Mutating a nanobody against the TRAM domain of RimO

The target was the TRAM domain of ribosomal protein uS12 methylthiotransferase RimO from Francisella philomiragia subsp. philomiragia.

Target sequence: QRFVGTEQQVIIDVINKDENYAIGRTKYDAPEVDGQVIIGDALERNLKVGEFATVEITESTEYDLIAD

Starting nanobody, numbered sequentially along the chain: AVQLQASGGGFVQPGGSLRLSCAASGFTSDSYAMGWFRQAPGKEREFVSAINLRDDSTYYADSVKGRFTISRDNSKNTVYLQMNSLRAEDTATYYCARSVPFLRSNYDRYRLYGVWGQGTQVTVSS

This is the structural model for those sequences.
């Protein structure tokens, strides 16, 4: 939960255009962020696979982070 | 692709009631939350209510608590918003939306909803 409320750099792996979200990874290899980052509003943010984006972490689950 | 159809809007006098429905076509799953937002002319989109389909937990904006109730049918394909004790300030276009997968908090952040229905108009006037 230490990442909630922080901005993180995330590299974009996948964009789901139909549902307007992206999936990425942080550059840090930490136990509490061992999974994916799910990023909302990907299309209006012009997120692209292979680029870094700065996102705000809004939630931490057991395996994933959620950001916008 | 998933599509959402909101319906049930109309004209009602202050103090009246309406029930909105949001039907999802396409695959659904309990990994999502469903939400209602509203927008009056010249105003920004405002969170109204959400339901987490995994555990049926519900969330409401302070302005609607005690008057509005969100629910869903057994199939989880349709979500309802029962609106009681309607006021003039509830006049708006109401939109339903489906969240990103696995949302468990911050249901009021519209950027965390990736699929949106077309709106249904609710007008509360004498």
């Amino acid at each position: 939960q230490r990442f909630v409320g922080t901005e993180q750099q995330v590299i974009i792996d996948v964009i789901n255009k139909d549902e307007n979200y992206a999936i990425g990874r942080t550059k840090y290899d930490a136990p509490e962020v061992d999974g994916q980052v799910i990023i909302g509003d990907a299309l209006e943010r012009n997120l692209k696979v292979g680029e870094f984006a700065t996102v705000e972490i809004t939630e931490s689950t057991e395996y994933d982070l959620i950001a916008d | 692709a998933v599509q959402l159809q909101a319906s049930g809007g109309g004209f009602v006098q202050p103090g009246g009631s309406l029930r909105l429905s949001c039907a999802a076509s396409g695959f659904t799953s309990d990994s999502y939350a469903m939400g209602w937002f509203r927008q009056a002319p010249g105003k920004e989109r405002e969170f109204v209510s959400a339901i987490n389909l995994r555990d049926d937990s519900t969330y409401y904006a302070d302005s609607v608590k005690g008057r509005f109730t969100i629910s869903r049918d057994n199939s989880k394909n349709t979500v309802y918003l029962q609106m009681n004790s309607l006021r003039a300030e509830d006049t708006a276009t109401y939109y339903c939306a489906r969240s990103v997968p696995f949302l468990r908090s911050n249901y009021d952040r519209y950027r965390l909803y990736g699929v949106w229905g077309q709106g249904t108009q609710v007008t509360v006037s004498s």

None of these binders was made or assayed, and all structures and binding effects are computed predictions.

The first step put methionine in place of Val100 in the binder's CDR3 loop, and the predicted outcome was a large loss of binding. Valine had packed against the target's Tyr21 and Ile38, whereas the variant could not be placed with confidence. This hydrophobic patch probably suited a compact, branched side chain better than a long, flexible one. The starting design remained the parent, the best design so far and the basis of the next step.

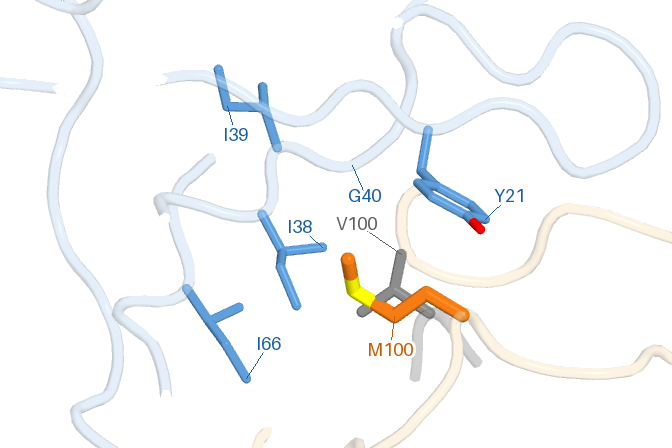
Methionine (orange) in place of Val100 (gray), with target residues in blue, including Tyr21 and Ile38. Each close-up shows one of several predicted models, with close polar atoms joined by dashes; the description keeps to bonds found in a majority of the models.

The binder was next given isoleucine in place of Arg111 in CDR3. What followed was a severe impairment of modelled binding. Arginine had held the target's Asp41 through packing, a salt bridge and a backbone-to-backbone hydrogen bond, despite the like charge of target Arg45 nearby. No reliable complex emerged with isoleucine, whose nonpolar side chain may have been ill suited to such charged surroundings.

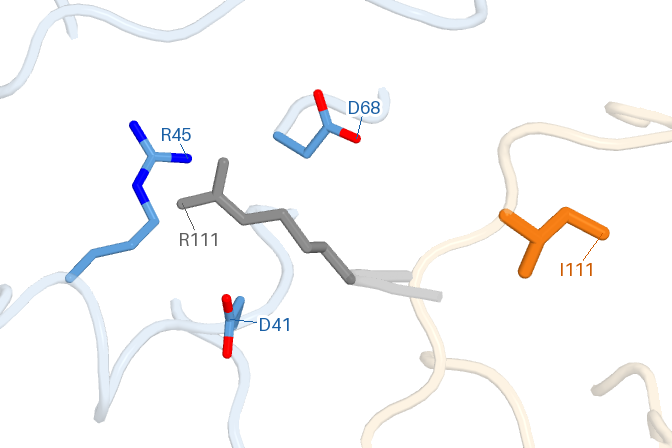
Isoleucine in place of Arg111, overlaid on the parent's pose, with target Asp41, Arg45 and Asp68.

With valine in place of Leu112 in CDR3, affinity was estimated to be lower than the parent's. Leucine had rested against the target's Asp68, and the variant had no dependable pose. Valine is shorter and branches closer to the backbone, so it perhaps could not reach the same surface.

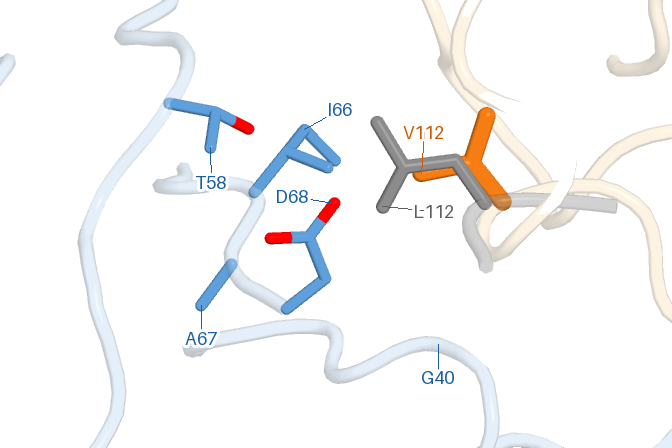
Valine in place of Leu112, with target Thr58, Ile66 and Asp68.

The net prediction for glycine in place of Ser105 in CDR3 was essentially unaffected binding, and the parent was kept. Serine had hydrogen-bonded to the target's Glu59 through both backbone and side chain. Glycine retained only the backbone bond, and the binder's Arg104 stopped packing against Glu59, which suggested that neither the hydroxyl nor that packing contributed much.

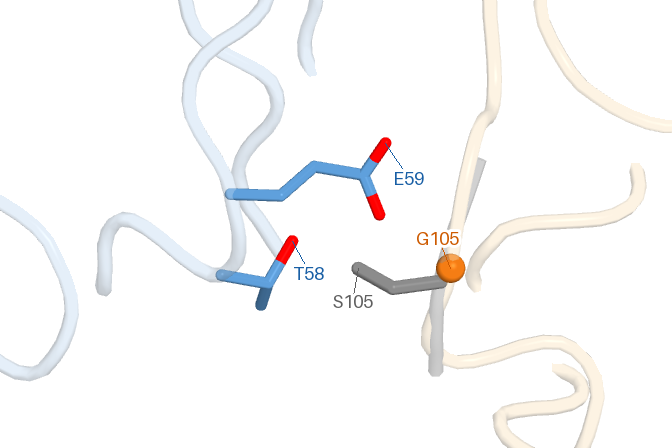
Glycine in place of Ser105, with target Thr58 and Glu59.

With alanine in place of Arg98 and asparagine in place of Arg109, both in CDR3, computed binding was worse than the parent's. Arg98 had formed a salt bridge with the target's Glu19, while Arg109 had bridged to its Glu56 and Asp68 and lain against Thr58. Alanine made no lasting contact, and asparagine only hydrogen-bonded to Asp68. Elsewhere some packing disappeared, while the binder's Val2, Phe27 and Gly114 gained contacts. Lost charge pairing was a likely cause, although the two mutations could not be judged separately.

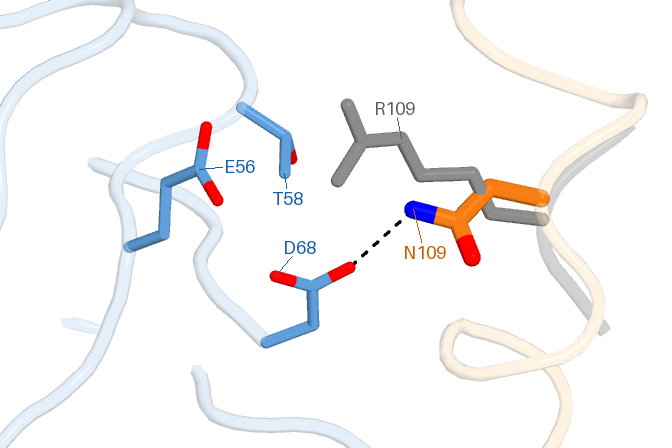
Asparagine in place of Arg109, with target Glu56, Thr58 and Asp68.

The predicted outcome of isoleucine in place of Thr28 in CDR1 and arginine in place of Tyr110 in CDR3 was a loss of binding. Neither original residue had touched the target steadily, nor did the isoleucine. The arginine gained a salt bridge with target Glu44, and the binder's Ala1 settled against target Asp18. These added contacts did not explain the decline.

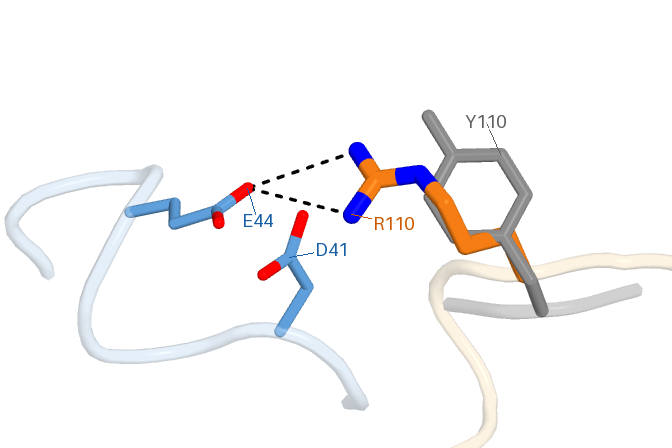
Arginine in place of Tyr110, with target Asp41 and Glu44.

CDR3 then received isoleucine in place of Leu103, glycine in place of Asn106 and serine in place of Gly114. Modelled binding showed no net effect, so the parent stood. Position 103 lost its faint contact with the target's Glu59 and Ile66, and position 106 lost a hydrogen bond to the backbone of target Thr58. Ser114, where glycine had only grazed the target, hydrogen-bonded to its Glu19 and packed against Glu19 and Tyr21. Gains may have offset losses, but the binder also adopted a different pose.

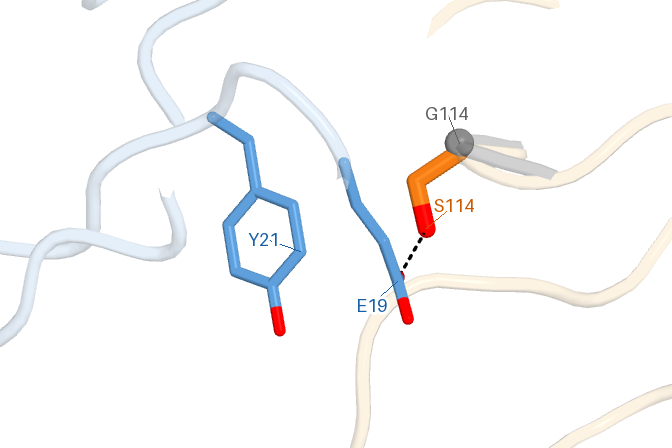
Serine in place of Gly114, with the parent overlaid on the new pose beside target Glu19 and Tyr21.

For alanine in place of Pro101 in CDR3, estimated affinity was far below the parent's. Proline had lain against the target's Tyr21, and no trustworthy pose was found without it. Its ring both offers a surface to aromatic side chains and restricts the backbone, and either property could have mattered.

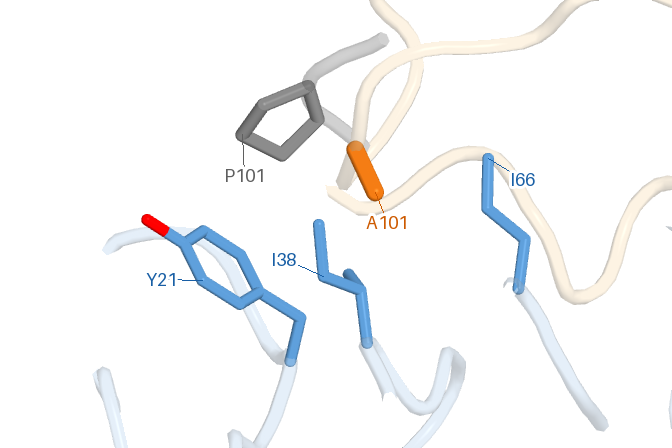
Alanine in place of Pro101, overlaid on the parent's pose, with target Tyr21, Ile38 and Ile66.

The verdict on leucine in place of Phe102 in CDR3 was improved predicted binding, and this variant became the parent. Leucine packed against the target's Ile38 as phenylalanine had, and the binder's Pro101 now reached Ile38 too. The binder's Arg111 was no longer close to target Arg45, although its Arg104 lost packing against target Glu59. The smaller hydrophobic side chain may have let the loop sit more snugly.

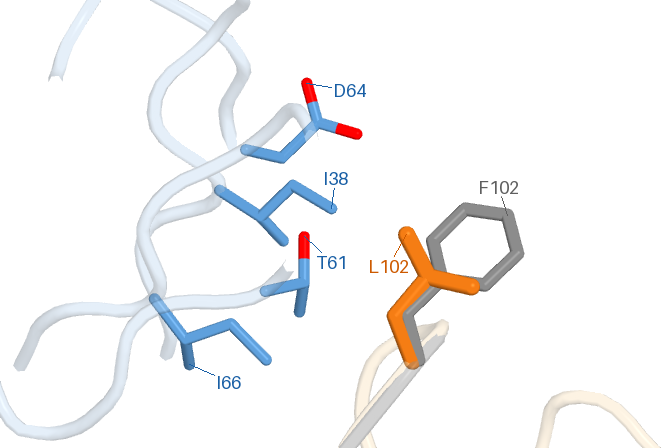
Leucine in place of Phe102, with target Ile38, Thr61, Asp64 and Ile66.

With histidine in place of Tyr32 in CDR1, and threonine in place of Arg104 and proline in place of Gly114 in CDR3, binding was expected to be much worse than the new parent's. Tyr32 and Gly114 had only brushed the target around Glu19, and the backbone of Arg104 had bonded to target Glu59. The variant's placement was uncertain. Proline may have forbidden a backbone shape open to glycine, but its effect was not isolated.

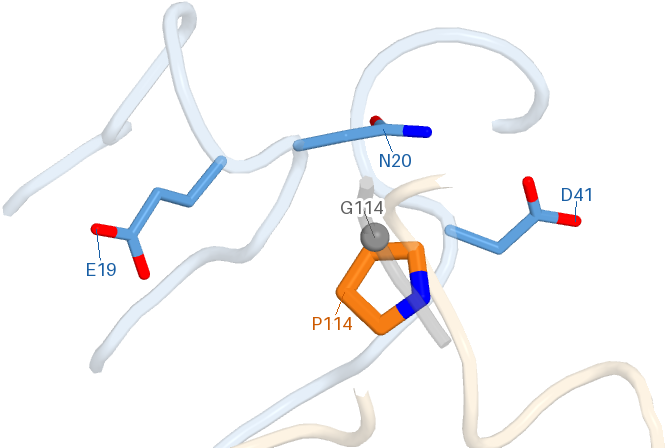
Proline in place of Gly114, with target Glu19, Asn20 and Asp41.

The computed outcome of lysine in place of Arg98 and serine in place of Gly114 was a large loss of binding. Arg98 had paired with the target's Glu19, with Gly114 close by, and the variant gave no convincing complex. Lysine keeps the charge but lacks arginine's broad hydrogen-bonding group, while serine adds bulk, so either could have disturbed this region.

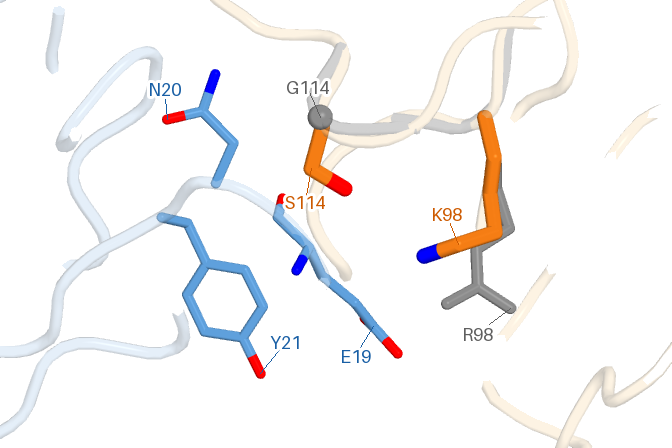
Lysine in place of Arg98 and serine in place of Gly114, overlaid on the parent's pose, with target Glu19, Asn20 and Tyr21.

Another step put tryptophan in place of Pro101 and arginine in place of Gly114. Predicted binding was greatly impaired. Proline had fitted against the target's Tyr21 and Ile38, and glycine had skimmed its Asp18, Glu19 and Asn20. Both replacements were much larger, and crowding might explain why no clear pose emerged.

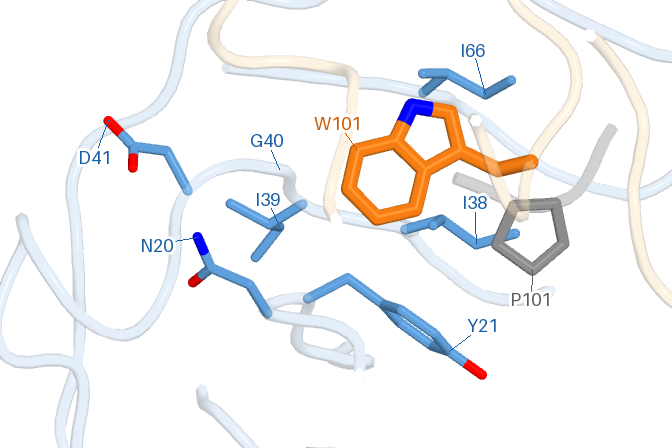
Tryptophan in place of Pro101, overlaid on the parent's pose, with target Tyr21, Ile38 and their neighbours.

With tryptophan in place of Tyr32 and tyrosine in place of Arg111, affinity was estimated to be far lower than the parent's. Tyr32 had made only glancing contact with the target's Glu19, but Arg111 had been closely engaged with its Asp41. The variant could not be positioned reliably. Bulky rings may have fitted poorly beside one or both of these acidic residues.

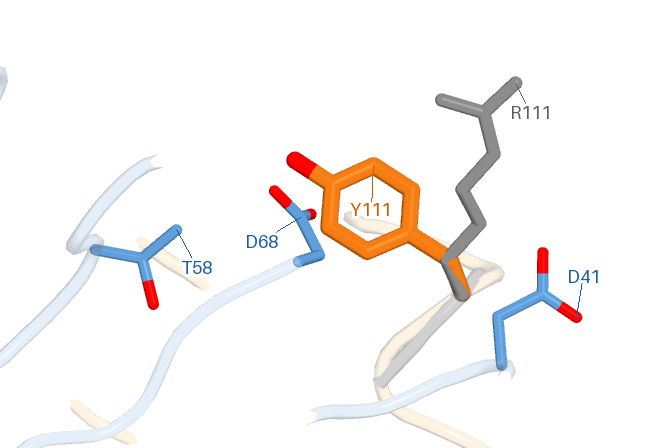
Tyrosine in place of Arg111, overlaid on the parent's pose, with target Asp41, Thr58 and Asp68.

The overall prediction for glycine in place of Arg98, valine in place of Leu103 and histidine in place of Arg104 was much poorer binding. The original residues had respectively met the target through a salt bridge to Glu19, packing against Ile66 and a backbone bond to Glu59. Glycine could not supply that salt bridge, but without a credible pose the loss could not be assigned to any one mutation.

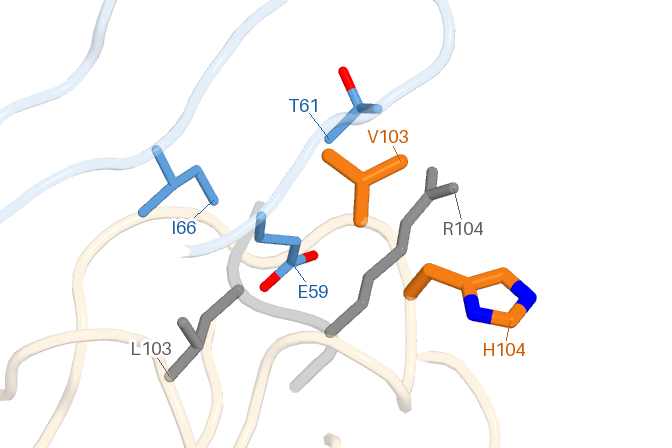
Valine in place of Leu103 and histidine in place of Arg104, overlaid on the parent's pose, with target Glu59, Thr61 and Ile66.

Modelled binding with valine in place of Leu112 and serine in place of Gly114 was far worse than the parent's. Leucine had packed against the target's Asp68, glycine had made only light contact, and the variant found no well-defined pose. Valine alone had already been unfavorable in the starting design, so its shorter reach plausibly contributed again.

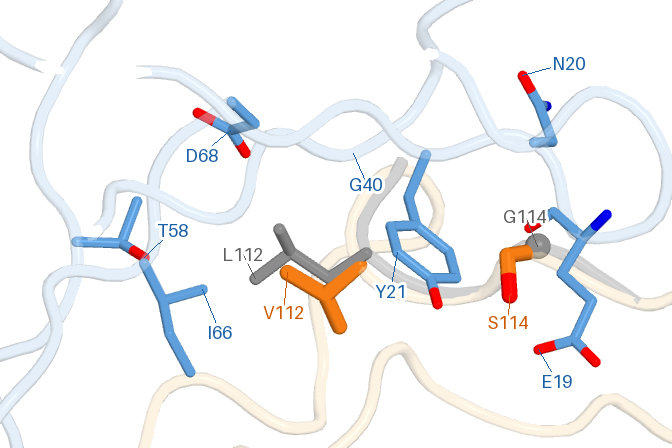
Valine in place of Leu112 and serine in place of Gly114, overlaid on the parent's pose, with target Glu19, Tyr21 and Asp68.

For leucine in place of Pro101, valine in place of Leu103 and tyrosine in place of Ser105, the predicted outcome was a steep loss of binding. The parent had used these positions to pack against the target's Tyr21, Ile38 and Ile66 and to hydrogen-bond to its Glu59. As with the other replacements of Pro101, no secure pose resulted, consistent with a need for proline, though the accompanying mutations may also have hurt.

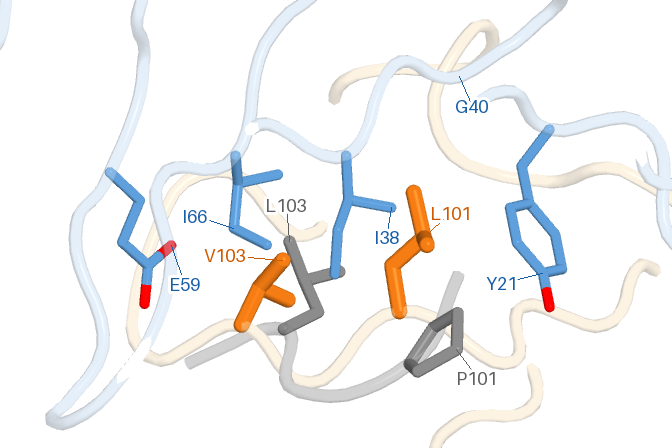
Leucine in place of Pro101 and valine in place of Leu103, with target Tyr21, Ile38 and Ile66.

The binder was then given valine in place of Asn106 and serine in place of Arg111. What followed was enhanced predicted binding, and the variant became the parent. Valine exchanged asparagine's bond to the backbone of target Thr58 for packing against that residue and a backbone bond to target Glu59. Serine gave up the salt bridge to target Asp41 but kept the backbone bond and packing there, while also touching and hydrogen-bonding to target Asp68. The binder's Leu112 now reached Thr58 as well. A small polar residue seemed to suit position 111 where isoleucine had not, although the gain belonged to the pair.

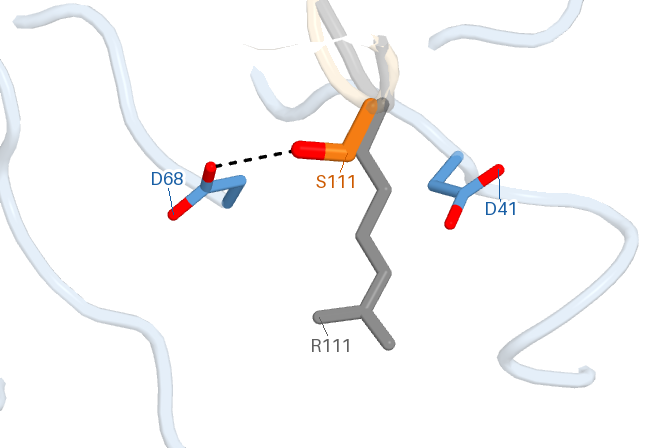
Serine in place of Arg111, with target Asp41 and Asp68.

With glycine in place of Asp56 in CDR2, and asparagine in place of Arg104 and tryptophan in place of Tyr113 in CDR3, estimated affinity was higher than the parent's, and all three mutations were carried forward. Asparagine preserved the backbone bond to the target's Glu59, and binder positions 56 and 113 made no persistent contact before or after. The contacts left this gain unexplained.

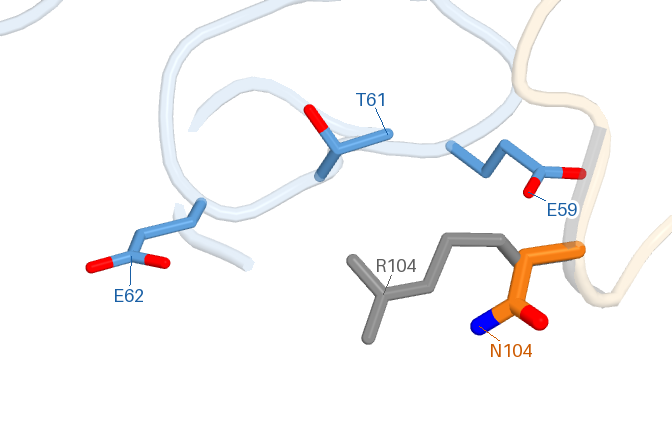
Asparagine in place of Arg104, with target Glu59, Thr61 and Glu62.

The verdict on tyrosine in place of Arg109 was much poorer computed binding. Tyrosine still lay against the target's Thr58, but the salt bridges to its Glu56 and Asp68 were gone, and the binder's Leu112 lost its packing against Thr58 and Asp68. Together with the earlier variant carrying asparagine here, this suggested that the acidic pair needed a positive partner.

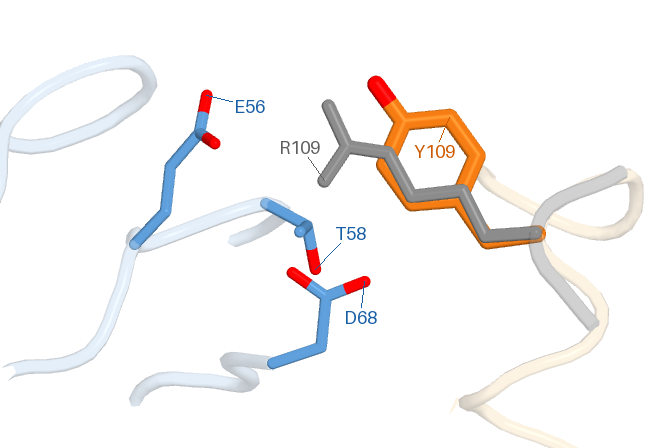
Tyrosine in place of Arg109, with target Glu56, Thr58 and Asp68.

The best design therefore carried Gly56, Leu102, Asn104, Val106, Ser111 and Trp113. It was predicted to bind far better than the starting nanobody, with a confidently modelled interface.

Final sequence: AVQLQASGGGFVQPGGSLRLSCAASGFTSDSYAMGWFRQAPGKEREFVSAINLRDGSTYYADSVKGRFTISRDNSKNTVYLQMNSLRAEDTATYYCARSVPLLNSVYDRYSLWGVWGQGTQVTVSS

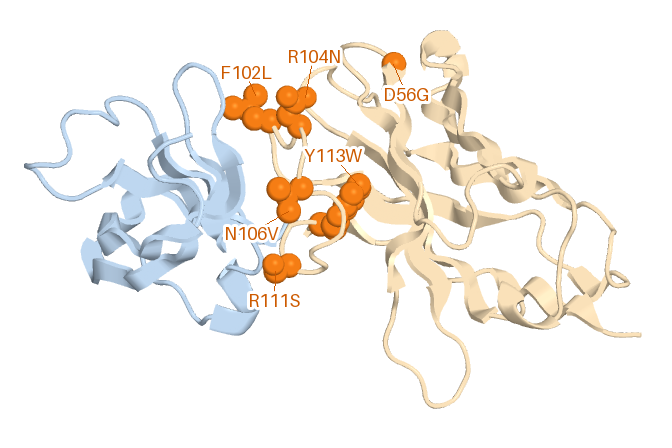
The final complex, with the target pale blue, the binder pale orange and side chains that differ from the start as orange spheres.

The predictions favored a binder whose CDR3 covered the target's hydrophobic patch at Tyr21 and Ile38 with modestly sized nonpolar side chains: valine at 100, proline at 101 and leucine at 102. They also favored leucine at 112, against the target's Thr58, Ile66 and Asp68. Around this packing, the best design met acidic target residues with arginine at 109 for Glu56 and Asp68, and arginine at 98 for Glu19, which the binder's Tyr32 and Val115 also contacted. Binder residues 104 to 106 held target Glu59 through their backbone, and residue 111 held target Asp41 likewise. Some side-chain change was tolerated there, with valine at 106 and serine at 111 favored together.

The predictions argued against methionine at 100, replacing the proline at 101, removing the charge at 109, isoleucine at 111 and shortening the leucine at 112. Replacing Arg98, or putting proline or arginine at 114, also appeared unfavorable, although these were seen only alongside other mutations.